Interviewer: The target is a response regulator receiver domain protein from Bacteriovorax sp. BSW11_IV.

Target sequence: MRQGPALMKKIYFIERDRFLREFYEGFGKKYGVECYTDDSGIESTYIIKDMAPDVISLDVKTAIEVGLDEMMNVLNEEVISQIPVVLIQNPDEDLPEVLAKRAKKVLVRPLAIERLIDDLLE

Starting minibinder: HLSIEELEKILKEIEEVDEEVAKLFEEFKEAFKEYIENFGGDEEELEFLEKFYKIFQRVFNEFREDGDPELAESLKNILQQIIAYLKEMIEKAQ

Computed backbone of the complex, before any changes:
Amino acid sequence: MRQGPALMKKIYFIERDRFLREFYEGFGKKYGVECYTDDSGIESTYIIKDMAPDVISLDVKTAIEVGLDEMMNVLNEEVISQIPVVLIQNPDEDLPEVLAKRAKKVLVRPLAIERLIDDLLE
Amino acid sequence: HLSIEELEKILKEIEEVDEEVAKLFEEFKEAFKEYIENFGGDEEELEFLEKFYKIFQRVFNEFREDGDPELAESLKNILQQIIAYLKEMIEKAQ
């Protein structure tokens, strides 16, 4: 299947909270972006590579709960390592240094939706 | 249907279940009230907001039946996002 032109940006959200995933999936039509969600990122390497998202939005709590070693194996896979990662964290949440070094940017909740999308895609 | 009256009703139900979620829901209610009363509310934005409010209602119903602490955390995360959205709409309307 041929992918269409890159007129629409693709955001890949890694987030364990099912309801937040539904929230993010609702952005697509309103903001003209393709929003994909994943509850862990683990065993998703082929999906991420095939989709070729413009950015990975990674919830910090999710990464810790999944396991930092496992998460970093995915994020540092040869192809995926070229995709920018933006971390999303809650206030007062500790930020593991290994994630901070891999990420382009860190955003702290709460985030306005339009600003979130803009910050992810900058 | 999202309205100030509905939100006041739901707040009372939440207060009986979880104090932290209730405090955030009250913040949502006050932001919504400010938006509607001061700016009249854009129909498209209200329709979009209604979709996210329905997600909240579904999670709250599950939380009332289940008591799962992870659902309480989900409720707080959703409310924080909805509040941030409302504040953005208020800022744009000024």
């Amino acid at each position: 299947m041929r992918q269409g032109p890159a007129l629409m940006k693709k955001i890949y959200f890694i987030e364990r909270d099912r309801f937040l995933r539904e929230f993010y999936e609702g952005f697509g039509k309103k903001y003209g972006v393709e929003c994909y969600t994943d509850d862990s990122g683990i065993e998703s390497t082929y999906i991420i590579k095939d989709m070729a998202p413009d950015v990975i939005s990674l919830d910090v709590k999710t990464a810790i709960e999944v396991g930092l070693d496992e998460m970093m194996n995915v994020l540092n896979e040869e192809v995926i390592s070229q995709i920018p990662v933006v971390l999303i964290q809650n206030p007062d949440e500790d930020l593991p240094e290994v994630l901070a070094k891999r990420a382009k940017k860190v955003l702290v909740r709460p985030l306005a939706i339009e600003r979130l999308i803009d910050d992810l895609l900058e | 249907h999202l309205s100030i009256e509905e939100l006041e009703k739901i707040l009372k139900e939440i207060e009986e279940v979880d104090e932290e979620v209730a405090k955030l829901f009250e913040e949502f209610k006050e932001a919504f009230k400010e938006y509607i009363e001061n700016f009249g509310g854009d129909e498209e934005e209200l329709e979009f907001l209604e979709k996210f409010y329905k997600i909240f209602q579904r999670v709250f119903n599950e939380f009332r039946e289940d008591g799962d602490p992870e659902l309480a955390e989900s409720l707080k995360n959703i409310l924080q996002q909805i509040i941030a959205y409302l504040k953005e709409m208020i800022e744009k309307a000024q």

Designer: Every structure and outcome here is computed, with nothing measured in a lab.

Interviewer: The first round is I55V. Ile55, in the binder's third helix, packs against target Phe19 and Glu22. Is the variant predicted to outperform the starting design?

Designer: No, it underperforms, so the start remains the current lead. The complex is too uncertain to read contacts from, but valine's missing carbon may leave a gap.

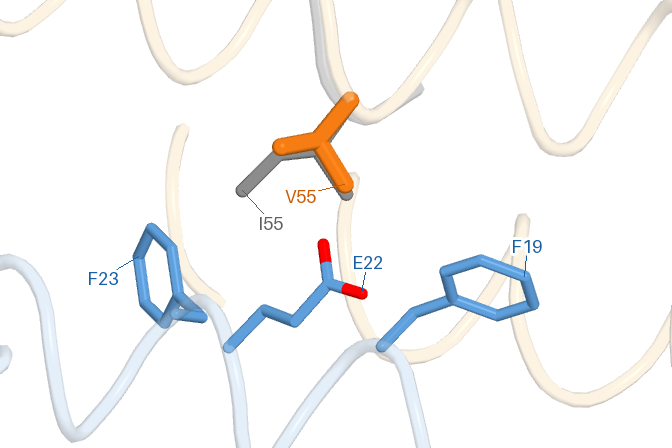
I55V beside target Phe19, Glu22 and Phe23, with the old side chain gray, the new one orange and target residues blue. Dashes in these pictures mark polar contacts in a single prediction; the text counts only contacts that most of the models share.

Interviewer: In the same helix, Glu45 forms a salt bridge with target Lys30. Does E45L retain less predicted affinity?

Designer: Yes, it retains less, and is dropped. Again no reliable placement emerges, though leucine's inability to pair with lysine is a plausible cause.

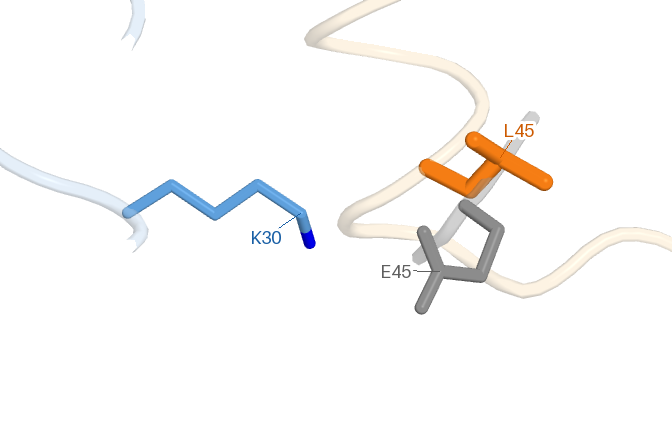
E45L beside target Lys30.

Interviewer: Binder Glu62 pairs with target Arg18. Does E62Q reduce predicted affinity?

Designer: Yes, it reduces it, and the glutamate stays. This complex is also uncertain. Glutamine has a similar shape, so the charge probably matters.

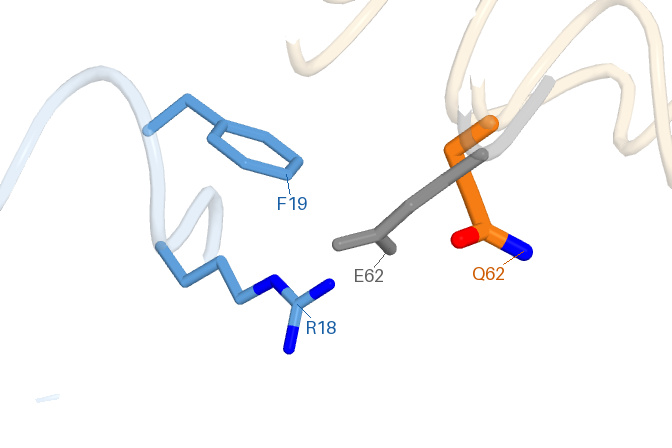
E62Q beside target Arg18 and Phe19.

Interviewer: N77Q+E88D changes the fourth helix. Asn77 touches target Leu20. Glu88 lies against target Ala112 and Glu114, hydrogen-bonding to the latter's backbone despite their like charges. Is the pair neutral for predicted binding?

Designer: Yes, about neutral, and it isn't kept. Gln77 still touches Leu20. Asp88 loses the packing and hydrogen bond while staying near the negative charge, so those contacts may be worth little.

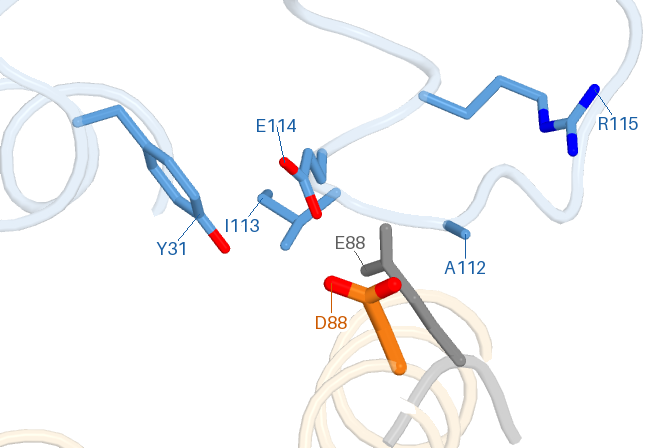
E88D beside target Ala112, Ile113 and Glu114.

Interviewer: V59A+E88Q changes that glutamate along with Val59, which rests on target Phe19. Should it outperform the current lead?

Designer: Yes, by a large predicted margin, and it takes over. Ala59 still meets Phe19, while Gln88 only grazes Glu114. Binder Glu62 now reaches Phe19, and Gln80 reaches target Pro110. Less charge repulsion and a closer fit could both contribute.

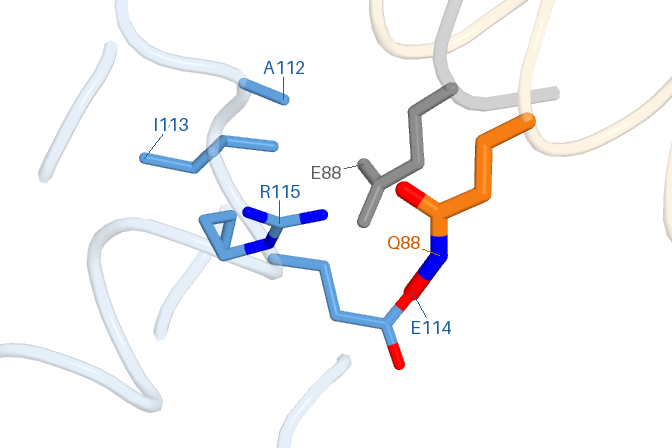
E88Q beside target Ala112, Ile113 and Glu114.

Interviewer: With Gln80 now against target Pro110, does Q80V retain less predicted affinity?

Designer: No, about the same, so Gln80 stays. Valine also touches the proline, suggesting that either side chain can supply this contact.

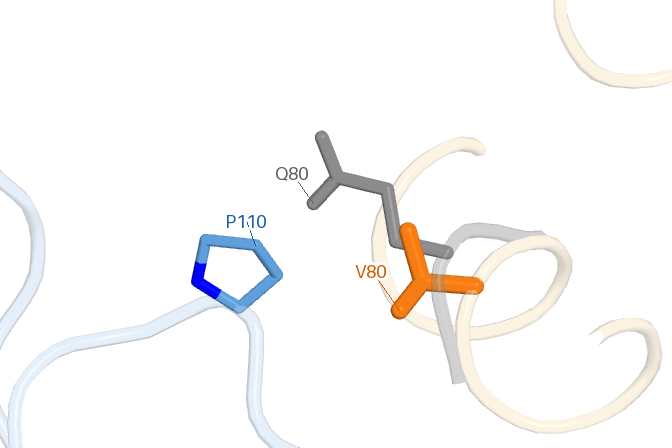
Q80V beside target Pro110.

Interviewer: In K51F+I78L, Lys51 in the third helix has no lasting target contact, and Ile78 in the fourth only brushes target Phe19 and Leu20. Does the pair reduce predicted affinity?

Designer: No, it raises it, giving a new lead. Phe51 lies against target Phe23 and Gly26, and Leu78 packs against Phe19 and Leu20. Glycine's lack of a side chain probably leaves room for the ring, though either edit could explain the gain.

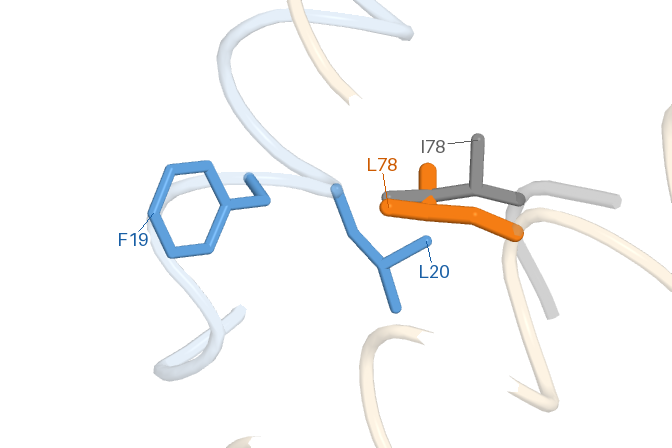
I78L beside target Phe19 and Leu20.

Interviewer: A59V restores the original residue where Ala59 meets target Phe19. Is that neutral in the prediction?

Designer: No, it's detrimental, and alanine stays. Valine touches the same ring, but its branch next to the backbone may fit awkwardly in this helix. That suggests V59A contributes to the earlier gain.

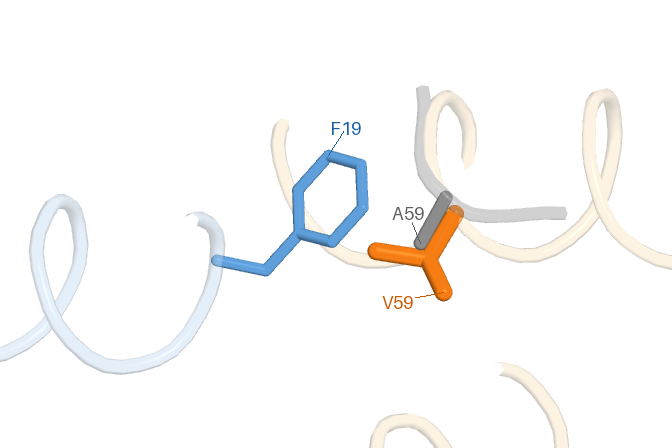
A59V beside target Phe19.

Interviewer: R58Y+A59V repeats that edit and replaces Arg58, which forms a salt bridge with target Glu22. Is it expected to outperform the current lead?

Designer: No, it falls far short and is discarded. Tyr58 and Val59 both touch Phe19, but the bridge is gone. Since valine alone costs less, ring packing seems a poor substitute for the charge pair.

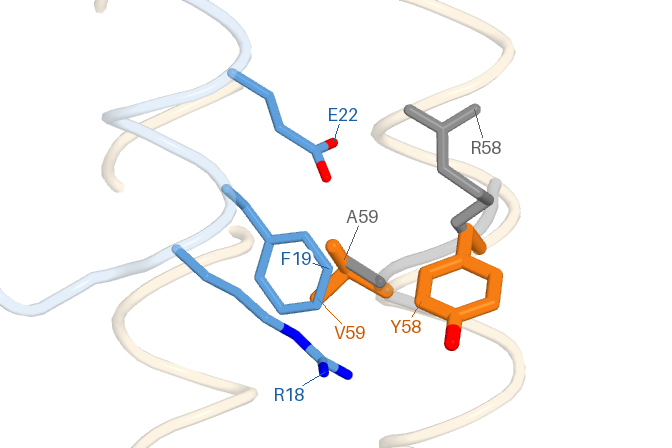
R58Y+A59V beside target Arg18, Phe19 and Glu22.

Interviewer: Gln81, in the fourth helix, skims target Leu20, Phe23 and the stretch around Pro110 and Ile113. Does Q81I retain less predicted affinity?

Designer: No, it holds more and becomes the current lead. Ile81 settles against Phe23 and Ile113, and binder Tyr85 gains contact with target Glu114. This hydrophobic patch probably suits isoleucine better than a polar amide.

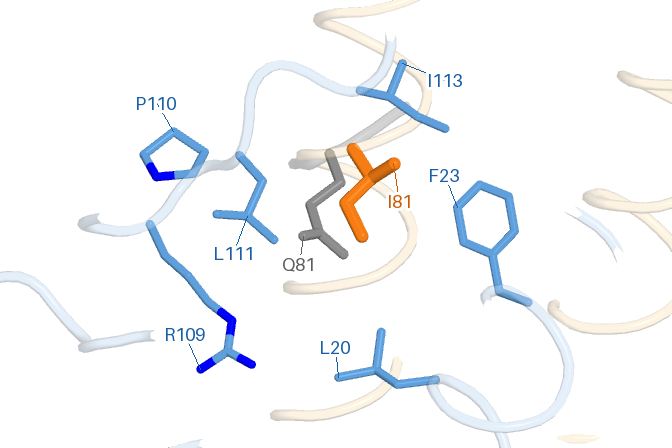
Q81I beside target Leu20, Phe23, Pro110 and Ile113.

Interviewer: Next is F51L+I55L. Phe51 covers target Phe23 and Gly26, while Ile55 touches Phe19, Glu22 and Phe23. Does this reduce predicted affinity?

Designer: Yes, so neither is kept. Leu55 keeps the same partners, but Leu51 makes no consistent contact, and binder Tyr85 leaves Glu114. Losing the ring is a likely cause, though Leu55's shape may also count.

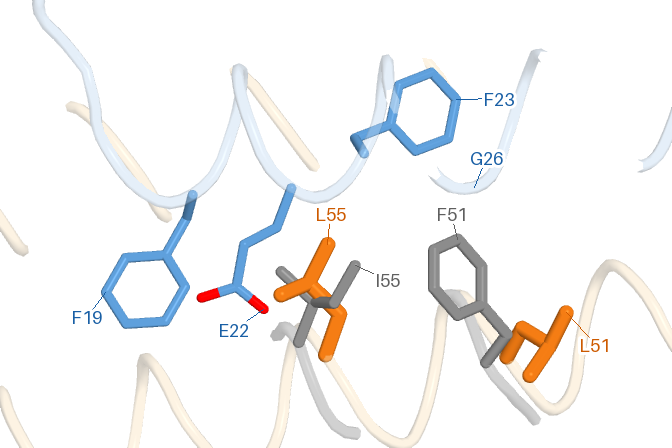
F51L+I55L beside target Phe19, Glu22, Phe23 and Gly26.

Interviewer: F51N+A59F removes that ring and adds one where Ala59 meets target Phe19. Is the exchange predicted to be neutral?

Designer: No, it's strongly detrimental and is dropped. Phe59 touches Phe19, and binder Phe48 and Phe52 gain packing on target Phe27 and Phe23, respectively. But Asn51 doesn't hold on to the target. That loss, crowding at 59, or both may be responsible.

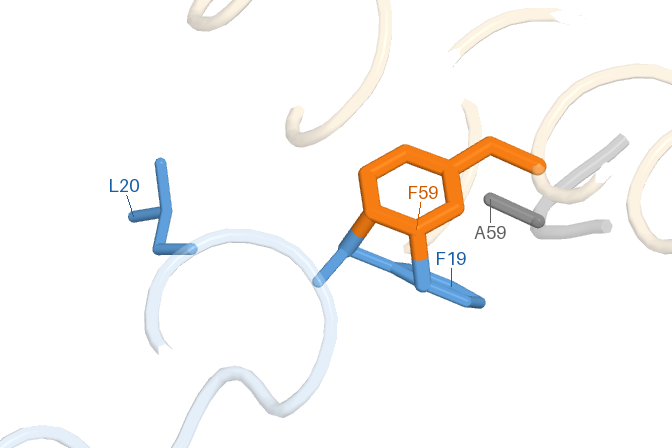
A59F beside target Phe19 and Leu20.

Interviewer: In the current lead, Phe52 only lightly touches target Phe23. Should F52I outperform it?

Designer: Yes, it's predicted to bind better and is carried forward. Ile52 packs against Phe23, and binder Phe48 reaches target Phe27, perhaps because the smaller residue lets the helix settle. This comes despite binder Glu45, Leu78 and Tyr85 losing target Lys30, Leu20 and Glu114, respectively, so Glu45's bridge isn't always needed.

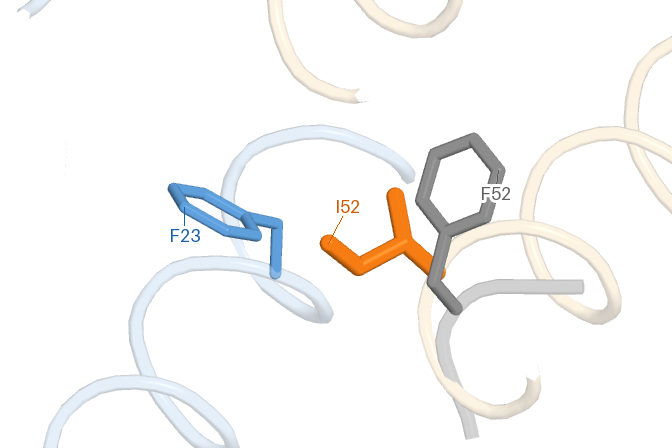
F52I beside target Phe23.

Interviewer: Ala59 sits on target Phe19, and Gln88 on target Glu114. Does A59L+Q88W retain less predicted affinity?

Designer: No, about the same, so the lead stands. Both larger residues keep those partners. Glu45's bridge returns, while binder Phe48 loses target Phe23 and Phe27, and binder Leu71 loses Phe19. The changes may offset each other, and size alone apparently doesn't govern position 59.

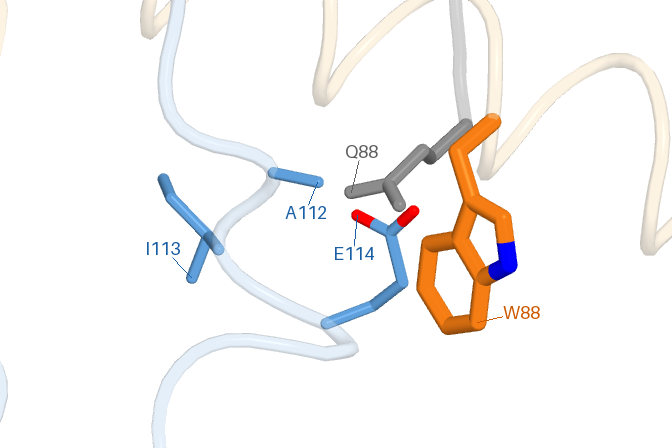
Q88W beside target Ala112, Ile113 and Glu114.

Interviewer: Consider I55F+Q80K. Ile55 contacts target Phe19, Glu22 and Phe23, while Gln80 now just grazes Pro110. Does it reduce predicted affinity?

Designer: Yes, sharply, and it's set aside. Phe55 keeps those neighbors, and Lys80 finds no stable partner. Binder Ile52 and Ile81 lose Phe23, and Asn77 loses target Leu20, although Glu45's bridge and Leu78's packing return. The bulky ring may wedge the surfaces apart, but its effect can't be separated from the lysine's.

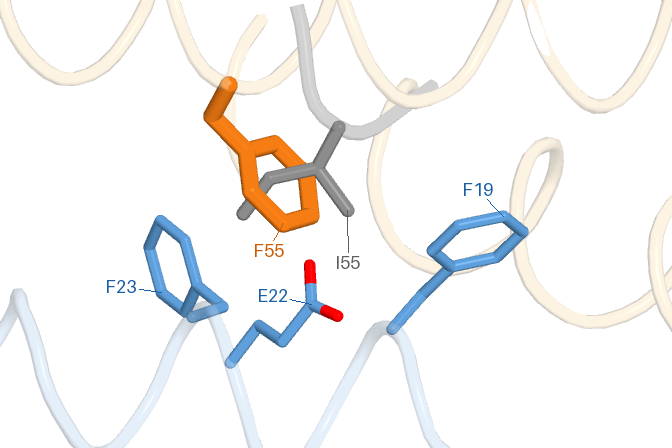
I55F beside target Phe19, Glu22 and Phe23.

Interviewer: S74H+Y85R alters the fourth helix, where Ser74 hydrogen-bonds to target Asp17 and Tyr85 packs against target Ile113. Is it neutral for predicted binding?

Designer: No, it's very detrimental, and the lead is unchanged. His74 keeps the hydrogen bond and adds packing on Asp17. Arg85 still touches Ile113 and pairs with target Glu114, but sits near target Lys30's positive charge. Binder Lys92 loses its own bridge to Glu114, and Phe48 loses Phe23 and Phe27. Arginine may bring repulsion while merely replacing a bridge, though histidine could share the blame.

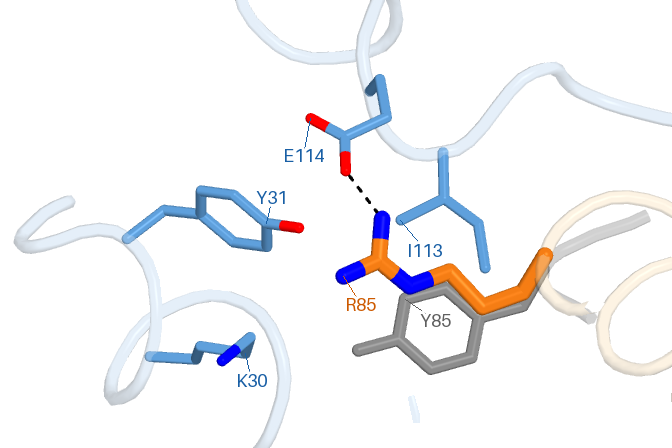
Y85R beside target Lys30, Tyr31, Ile113 and Glu114.

Interviewer: Which design comes out best overall?

Designer: The one carrying K51F+F52I+V59A+I78L+Q81I+E88Q, with a confidently modelled interface and far better predicted binding than the start.

Final sequence: HLSIEELEKILKEIEEVDEEVAKLFEEFKEAFKEYIENFGGDEEELEFLEFIYKIFQRAFNEFREDGDPELAESLKNLLQIIIAYLKQMIEKAQ

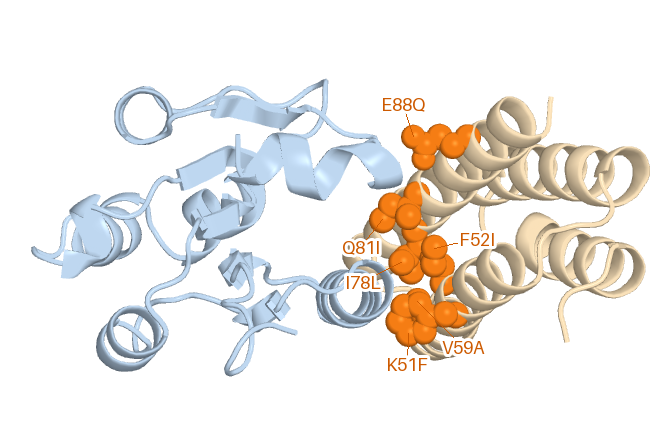
The final complex, with the target pale blue, the binder pale orange and side chains that differ from the start as orange spheres.

Interviewer: What does this target want from a binder?

Designer: The predictions favor well-fitted hydrophobic side chains over target Phe19, Phe23, Phe27 and Ile113. On the binder, that means phenylalanine at 48 and 51, isoleucine at 52, 55 and 81, leucine at 71, tyrosine at 85 and alanine at 59, where leucine may also be tolerated.

Around that core, they favor binder Arg58 opposite target Glu22, Glu62 opposite Arg18, Ser74 opposite Asp17 and Lys92 opposite Glu114, probably with an uncharged residue at 88.

They disfavor valine at 55 or 59, leucine at 45, and removing the charge at 58 or 62. On the evidence of paired edits only, they also discourage losing the ring at 51, adding one at 55 or 59, and putting arginine at 85.